# Reading an antibody interface on acyl carrier protein

The target is a trypanosomatid acyl carrier protein, a member of a family of small helical proteins that carry growing fatty acid chains. The binder is an antibody Fv, with one heavy-chain and one light-chain variable domain. Everything said here about structure and binding is computed, not measured in a laboratory.

Target sequence: GSHMNDVLTRVLEVVKNFEKVDASKVTPESHFVKDLGLNALDVVEVVFAIEQEFILDIPDHDAEKIQSIPDAVEYIAQNPMAK

Starting binder sequence: VH: QVQLPESGPRLVKPSETLSLTCSVSGESITRRNTRWTWIRQHPGKGLEWIGNIYYDGSTNYSPSLKTRLTISIDTSKNQFYLRLNSATAADTAVYYCARARGFLFRGGTNYYTDGVWGQGTTVTVSS VL: DIVMTQSPLSLPVTPGEPASISCRSSQSLVNSRGFINVDWYLQKPGQSPQLLIYLVKTRASGVPDRFSGSGSGTYFTLKISRVEAEDVGVYYCMQDRGGRLTFGQGTKVEIK

Predicted starting complex, target first:
């Protein structure tokens, strides 16, 4: 698939595999809090898991803006360091 | 949990208007970034796209049907409709409604199909 | 309009063996946002189409992992790693680059 499809698929799998997430509820538009029921600490942990998948060190000011699957995909896709 | 039952007359006479309803349950038909679609399947044949109506009321139609086709929405009833004027035997088919969801990305909506289809309703156009 | 051409149109299979279906588009399916919207559906006899794969390679909820999708640009493949008797039916690819959907002609999969 395209680079964007690849990024999306990998983000979806990371989020589906997160301990507190019901994998069946994860969609390409999922908001971490509103749709998946995660609390603020959970969101920090999910974003950290995404960092590990793409071998990134996301600065705090960028990380706090990542609240949904599309937010993560957009950040990863524009980051040249993402593996 | 979202369901899209189709309903309407099973028999339509030639030259009359084929009219179908898709009733949406489990979510609001005006949910942002949602697209509602009609698809049909002629006997023994493959799938054919008819047209869409988006949550904002905008539409796009199959070129082959455009001159006869109206798709509309009634938000108070949580339903969307297919009207196909001047029906002929060639319009005999199973008609499905389906949903696409969207997510915001780079200033716009990227739509994708999430697998929610109605069970289909058979319409026969015959004298 | 974008034409989707499936191959093969008929696919006899032996349970337990792999199967592959391809779909070729008449033009690139990469949209303005960089995504490709290609789906694969299975229509079992007497049923409505069921989504298997969307966005080229994402499995729909509840779809077994023996189904996988791949492809780029104009050429897309659905693979079944080990065919089961319940997998018989007609498979369709579908593109949705800009909201004007087109389907492949269908591939009838049946036990030989």
């Amino acid at each position: 698939g395209s680079h964007m499809n690849d990024v999306l698929t990998r983000v979806l799998e990371v989020v589906k595999n997160f301990e507190k997430v019901d994998a069946s509820k994860v969609t390409p538009e999922s908001h971490f809090v509103k749709d998946l029921g995660l609390n603020a600490l959970d969101v920090v942990e999910v974003v950290f898991a995404i960092e590990q998948e793409f071998i990134l060190d996301i600065p705090d000011h960028d990380a706090e803006k990542i609240q949904s699957i599309p937010d993560a995909v957009e950040y990863i896709a524009q980051n040249p360091m993402a593996k | 949990q979202v369901q899209l039952p189709e309903s309407g007359p099973r028999l339509v006479k030639p030259s009359e208007t084929l009219s179908l309803t898709c009733s949406v349950s489990g979510e609001s038909i005006t949910r942002r970034n949602t697209r509602w679609t009609w698809i049909r399947q002629h006997p023994g044949k493959g799938l054919e796209w008819i047209g869409n109506i988006y949550y904002d009321g905008s539409t796009n139609y199959s070129p082959s049907l455009k001159t006869r086709l109206t798709i509309s929405i009634d938000t108070s009833k949580n339903q969307f409709y297919l009207r196909l004027n001047s029906a002929t035997a060639a319009d005999t088919a199973v008609y499905y409604c389906a949903r696409a969801r969207g997510f915001l990305f780079r200033g716009g909506t990227n739509y994708y199909t999430d697998g929610v289809w109605g069970q289909g309703t058979t319409v026969t156009v015959s004298s | 309009d974008i034409v989707m051409t499936q191959s093969p149109l008929s696919l006899p299979v032996t349970p337990g063996e792999p199967a592959s279906i391809s779909c070729r588009s008449s033009q690139s399916l990469v949209n303005s946002r960089g995504f490709i919207n290609v789906d694969w559906y299975l229509q079992k006899p007497g049923q409505s189409p069921q989504l298997l794969i969307y966005l080229v390679k994402t499995r729909a909820s509840g779809v077994p992992d023996r189904f996988s999708g791949s492809g780029s640009g104009t050429y897309f493949t659905l693979k079944i790693s080990r065919v089961e008797a319940e997998d018989v039916g007609v498979y369709y690819c579908m593109q949705d680059r800009g909201g004007r959907l087109t389907f492949g002609q269908g591939t009838k999969v049946e036990i030989k």

Residues are numbered sequentially along each chain, not by an antibody scheme.

In the starting model, heavy-chain CDR-H3 lies across the target. Phe105 packs on target Met4, Val73 and Glu74, Phe103 on Pro28, Glu29 and Pro70, and Tyr112 on Pro28. Heavy-chain Arg31 and Arg101 form salt bridges with target Glu29. On the other side, light-chain Phe35 packs on target Met4 and Leu8, Ile36 packs on Ser2, and Lys57 pairs with Asp6.

Each candidate below is compared with the parent sequence, meaning the best design so far. A candidate becomes the new parent only if it is predicted to bind better.

## Heavy-chain CDR-H3 and the nearby light-chain framework

Imagine a version of this binder that differs from the parent sequence only by heavy-chain Tyr112→Glu, in CDR-H3. How would its affinity for the target compare?

Result: Much lower predicted affinity, so the parent sequence stays. Tyr112 packs on target Pro28, but the model gives no reliable placement for Glu112, so its contacts cannot be read. A likely reason is that the substitution swaps an aromatic ring for a negative charge close to the target's acidic Glu29.

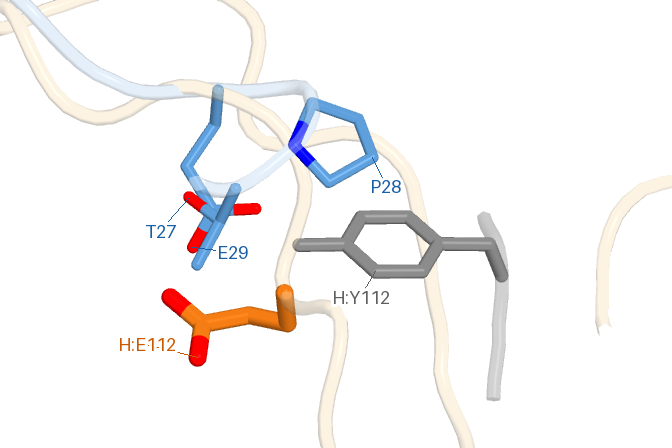
Heavy-chain Tyr112→Glu near target Thr27, Pro28 and Glu29, with the old side chain gray, the new one orange and target residues blue. In every panel, a dashed line is a polar contact in that particular model; the text counts only contacts that most of the models share.

Before I put heavy-chain Arg106→Ser, also in CDR-H3, on the order sheet, tell me: does it hurt binding to the target?

Result: No, it is predicted to be essentially neutral, and the parent sequence is kept. Arg106 only grazes target Met4, Glu74 and Ala77. Ser106 hydrogen-bonds to Glu74 through both its backbone and its side chain, and Phe103 gains packing on Leu8. Perhaps the small serine offers too little surface for these gains to matter.

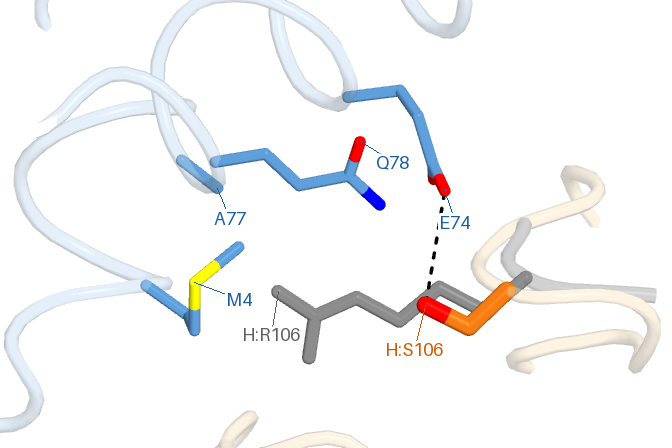
Heavy-chain Arg106→Ser, shown with target Met4, Glu74, Ala77 and Gln78.

True or false: heavy-chain Arg106→His together with light-chain Tyr54→Leu, a framework substitution, would boost the binder's affinity for the target.

Result: False; predicted affinity falls sharply, and the parent sequence is unchanged. Tyr54 packs on target Pro28 in the parent, while Arg106 makes only loose contacts. Neither new side chain is placed reliably. Losing the tyrosine ring beside Pro28 may contribute, but the pair was tested together, so the blame cannot be divided.

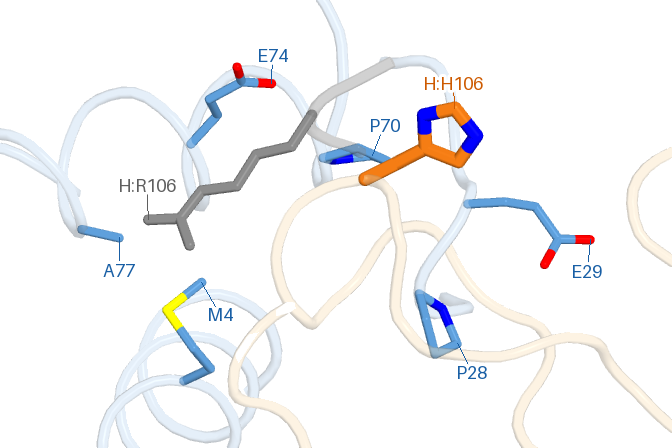
Heavy-chain Arg106→His, with target Met4, Pro28, Glu29, Pro70, Glu74 and Ala77 drawn.

## Along heavy-chain CDR-H3

True or false: relative to the parent sequence, heavy-chain Leu104→Met would favor binding to the target.

Result: False; binding is predicted to be about the same, so the substitution is not carried forward. Leu104 sits at the edge, brushing target Pro70, and Met104 does likewise. Light-chain Thr58 gains a hydrogen bond to Thr9, with no visible benefit. One flexible, nonpolar side chain has probably just replaced another of similar size.

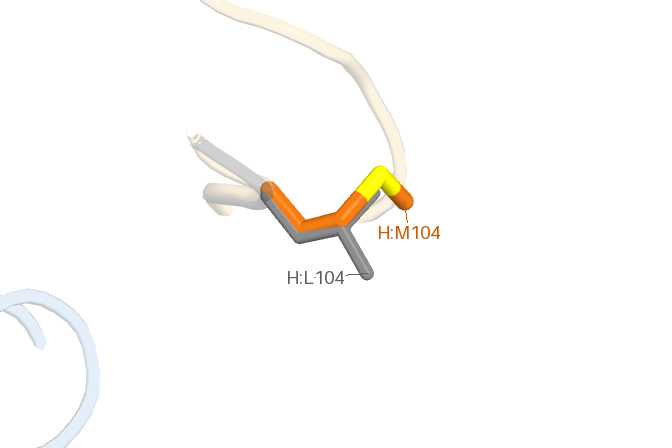
Heavy-chain Leu104→Met, with no target residue close enough to be drawn.

Up, down, or flat: predicted binding after heavy-chain Arg106→Phe?

Result: Up, and this candidate becomes the parent sequence. Phe106 packs on target Glu74 and Gln78, where Arg106 made only loose contacts, and its backbone hydrogen-bonds to Glu74. Phe103 gains Leu8 but loses Pro70, and the Arg31 salt bridge with Glu29 disappears. Since Ser106 made the same backbone bond without a gain, the broad aromatic surface is the likelier source of the improvement.

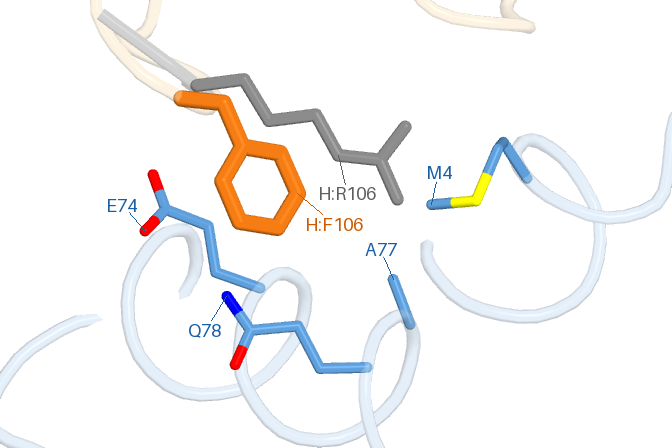
Heavy-chain Arg106→Phe beside target Met4, Glu74, Ala77 and Gln78.

Imagine a version that differs from this parent only by heavy-chain Phe103→Tyr. How would its affinity for the target compare?

Result: Much lower predicted affinity; the parent sequence stands. Tyr103 still packs on target Leu8, Pro28 and Glu29, just as Phe103 does. Arg31 even regains its salt bridge with Glu29, although Tyr112 loses its hydrogen bond to, and packing on, that same residue. These contacts don't account for so large a drop; a poorly accommodated extra hydroxyl is one possibility.

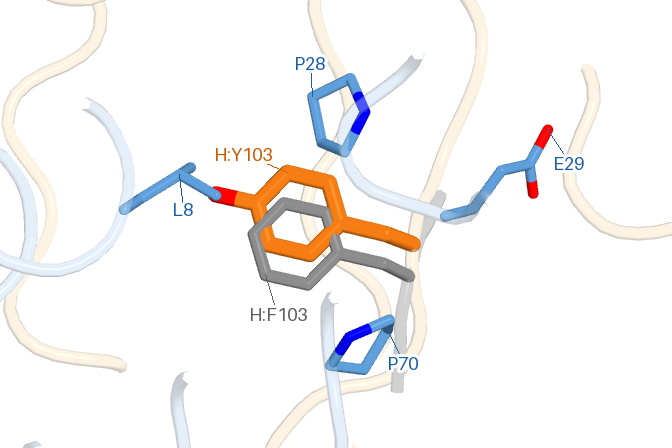
Heavy-chain Phe103→Tyr with target Leu8, Pro28, Glu29 and Pro70.

Before I put heavy-chain Gly108→Lys and Asn110→Glu on the order sheet, tell me: do they hurt binding to the target?

Result: No, the pair is predicted to help, and it enters the parent sequence. Neither position has a steady contact with the target before or after the change, so the interface offers no explanation. The substitutions add one positive and one negative charge, which might act within the loop itself, but that is a guess. Nothing shows which of the two matters.

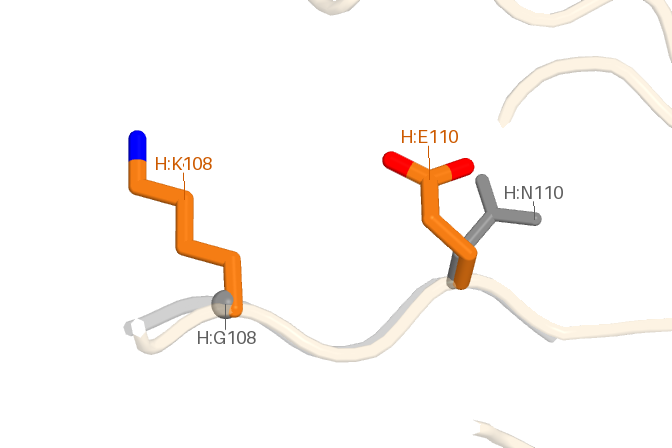
Heavy-chain Gly108→Lys and Asn110→Glu, with no target residue close enough to be drawn.

## Heavy-chain CDR-H3 with light-chain CDR-L1

True or false: heavy-chain Arg101→Met plus light-chain Ile36→Val, in CDR-L1, would boost the binder's affinity for the target.

Result: False; a large loss is predicted, and the parent sequence remains. Arg101 packs on target Glu29 and forms a salt bridge with it; Ile36 packs on Ser2, while its backbone hydrogen-bonds to Asn5. Neither replacement is placed reliably. Methionine cannot keep the charge pairing and valine is slightly smaller, but the separate effects remain unknown.

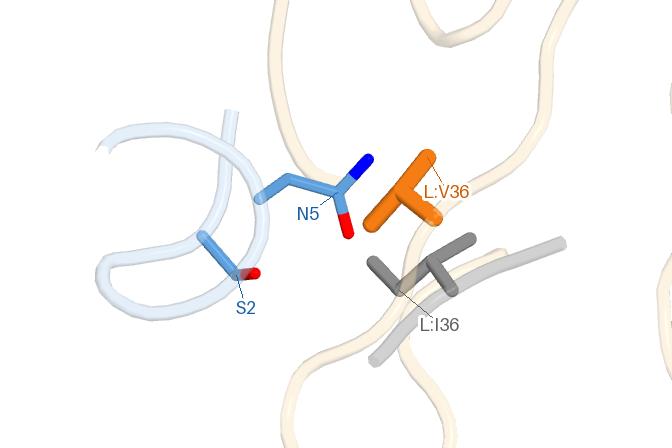
Light-chain Ile36→Val near target Ser2 and Asn5.

True or false: relative to the parent sequence, light-chain Phe35→Tyr would favor binding to the target.

Result: False; it is predicted to disfavor binding strongly, so nothing is carried forward. Phe35 packs on target Met4 and Leu8, whereas Tyr35 only skims Asn5 and Leu8. Nearby, heavy-chain Phe105 gives up Val73 and Glu74 for Leu8, and Phe106 picks up Met4 and Val73. The added hydroxyl probably suits this nonpolar spot poorly.

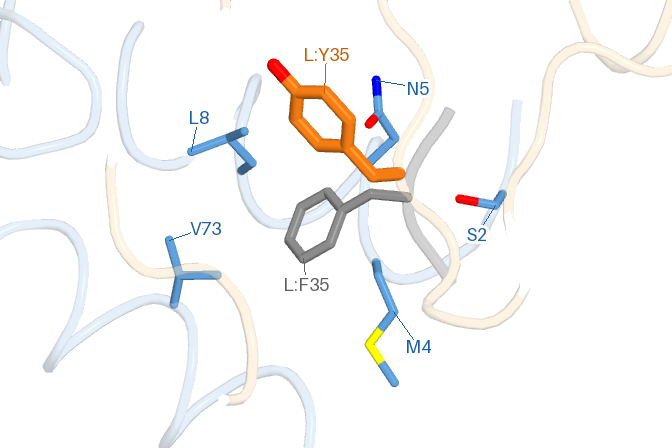
Light-chain Phe35→Tyr, shown with target Ser2, Met4, Asn5, Leu8 and Val73.

Up, down, or flat: predicted binding after heavy-chain Phe103→His with light-chain Ile36→Asn?

Result: Down, by a wide margin, and the parent sequence is retained. His103 keeps target Pro28 and Glu29 but loses Leu8. Asn36 keeps its backbone hydrogen bond to Asn5 and adds another hydrogen bond there, yet no longer packs on Ser2. Phe105 also leaves Met4, Glu74 and Ala77 for Pro70. Both substitutions trade nonpolar surface for polarity, a plausible cost that cannot be assigned to either one.

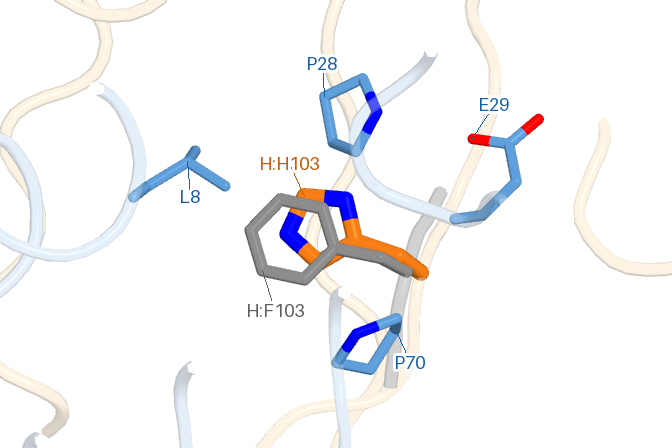
Heavy-chain Phe103→His with target Leu8, Pro28, Glu29 and Pro70.

Imagine a version that differs from the parent only by heavy-chain Leu104→Tyr and light-chain Arg33→Asp. How would its affinity for the target compare?

Result: Lower predicted affinity, a plain loss, and the parent sequence is kept. Tyr104 still makes only glancing contact, now with target Glu29 and Pro70, and Asp33 merely brushes Met4, as Arg33 did. The neighbors change more: Phe103 loses Leu8, and Phe105 swaps Met4 for Leu8 and Pro70. The bulkier tyrosine may disturb the loop, though the reversed charge at position 33 could also contribute.

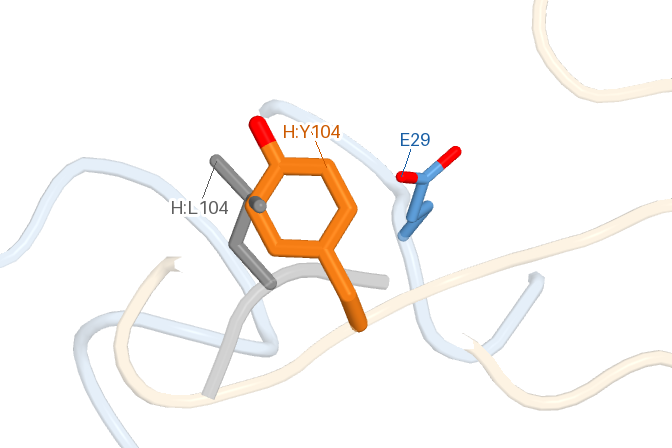
Heavy-chain Leu104→Tyr near target Glu29.

## Heavy-chain CDR-H3 with light-chain CDR-L2 and CDR-L1

Before I put heavy-chain Arg101→Gly and light-chain Lys57→Leu, in CDR-L2, on the order sheet, tell me: do they hurt binding to the target?

Result: No, together they are predicted to help, and both join the parent sequence. Two salt bridges vanish: Arg101 with target Glu29, and Lys57 with Asp6. In return, Leu57 packs on Asn5 as well as Thr9, and heavy-chain Arg31 pairs with Glu29 again. That recovered pairing may offset the loss of Arg101, but the two substitutions' contributions cannot be separated.

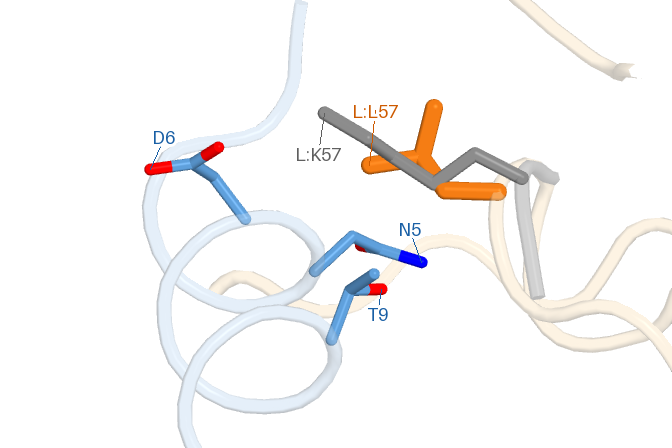
Light-chain Lys57→Leu with target Asn5, Asp6 and Thr9.

True or false: heavy-chain Tyr112→Leu with light-chain Arg33→Lys would boost the binder's affinity for the target.

Result: False; predicted affinity drops heavily, leaving the parent sequence in place. Tyr112 hydrogen-bonds to target Thr27 and Glu29 and packs on Pro28; Leu112 keeps only the packing. Lys33 grazes Met4 just as Arg33 does. Leucine's inability to hydrogen-bond through its side chain is the likelier cause, though the pair was not split.

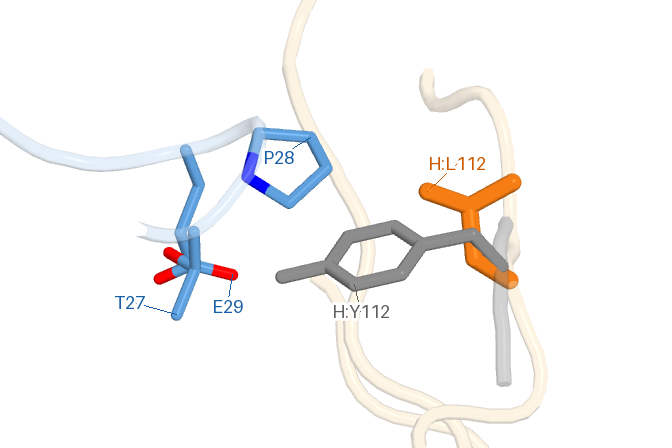
Heavy-chain Tyr112→Leu beside target Thr27, Pro28 and Glu29.

True or false: relative to the parent sequence, light-chain Phe35→Val and Thr58→Ile would favor binding to the target.

Result: False; the pair is predicted to disfavor binding strongly, and the parent sequence persists. Val35 still packs on target Met4 but not on Leu8. Ile58 gives up the hydrogen bond to Thr9, yet packs on Leu8, Thr9 and Leu12. Elsewhere, Phe105 loses Ala77, and Tyr112 its hydrogen bond to Glu29. Valine may be too small to replace the phenylalanine ring, but Ile58 could share the blame.

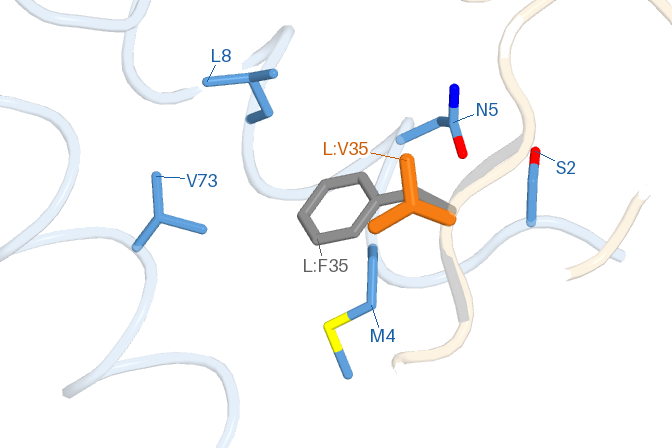
Light-chain Phe35→Val with target Ser2, Met4, Asn5, Leu8 and Val73.

Up, down, or flat: predicted binding after heavy-chain Phe105→Tyr with Tyr112→Ser?

Result: Down, and by a large amount, so the parent sequence is not replaced. Tyr105 hydrogen-bonds to the backbone of target Pro28 and packs on Pro70 and Val73, but abandons Met4, Glu74 and Ala77. Ser112 has no steady contact, whereas Tyr112 reached Thr27, Pro28 and Glu29. Serine is probably too small to fill that role, although the shift at position 105 may matter too.

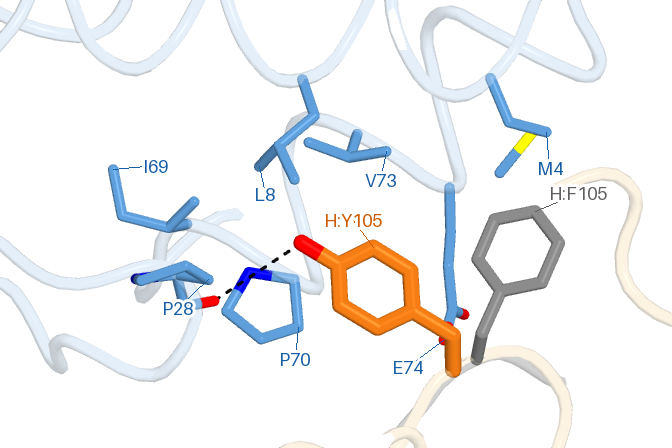
Heavy-chain Phe105→Tyr among target Met4, Leu8, Pro28, Ile69, Pro70, Val73 and Glu74.

## What this target wants from a binder

The best design overall is the parent sequence left after these comparisons. It carries heavy-chain Arg101→Gly, Arg106→Phe, Gly108→Lys and Asn110→Glu, plus light-chain Lys57→Leu, and is predicted to bind far better than the start.

Final binder sequence: VH: QVQLPESGPRLVKPSETLSLTCSVSGESITRRNTRWTWIRQHPGKGLEWIGNIYYDGSTNYSPSLKTRLTISIDTSKNQFYLRLNSATAADTAVYYCARAGGFLFFGKTEYYTDGVWGQGTTVTVSS VL: DIVMTQSPLSLPVTPGEPASISCRSSQSLVNSRGFINVDWYLQKPGQSPQLLIYLVLTRASGVPDRFSGSGSGTYFTLKISRVEAEDVGVYYCMQDRGGRLTFGQGTKVEIK

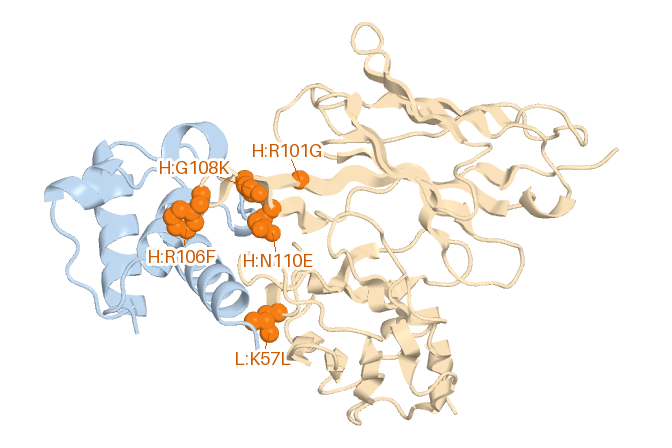
The whole final complex, with the target pale blue, the binder pale orange and the side chains that differ from the start as orange spheres.

The predictions favor an aromatic, largely nonpolar surface against the target's helices. On the heavy chain, Phe106 suits the patch around Glu74 and Gln78, while Phe103 and light-chain Phe35 are best left as phenylalanine: a single added hydroxyl is costly at either position. Heavy-chain Phe105 spans Met4, Val73, Glu74 and Ala77 and looks worth keeping, though its only replacement was tested alongside another change.

Near Thr27, Pro28 and Glu29, heavy-chain position 112 favors tyrosine, which combines a ring with hydrogen bonding. Glutamate alone is predicted to be very harmful there; leucine and serine also fared badly, but in pairs. Light-chain Tyr54 and Ile36 merit caution for the same reason: every candidate changing them lost, always with a second substitution present.

Charge pairing seems less essential than it first appears. The design tolerates losing the salt bridges from heavy-chain Arg101 and light-chain Lys57 when both change together, with Arg31 still pairing with Glu29 and Leu57 packing on Asn5 and Thr9. Heavy-chain Leu104, at the rim, accepts methionine without gain. The benefit from Lys108 and Glu110 is a reminder that interface contacts do not explain every predicted improvement.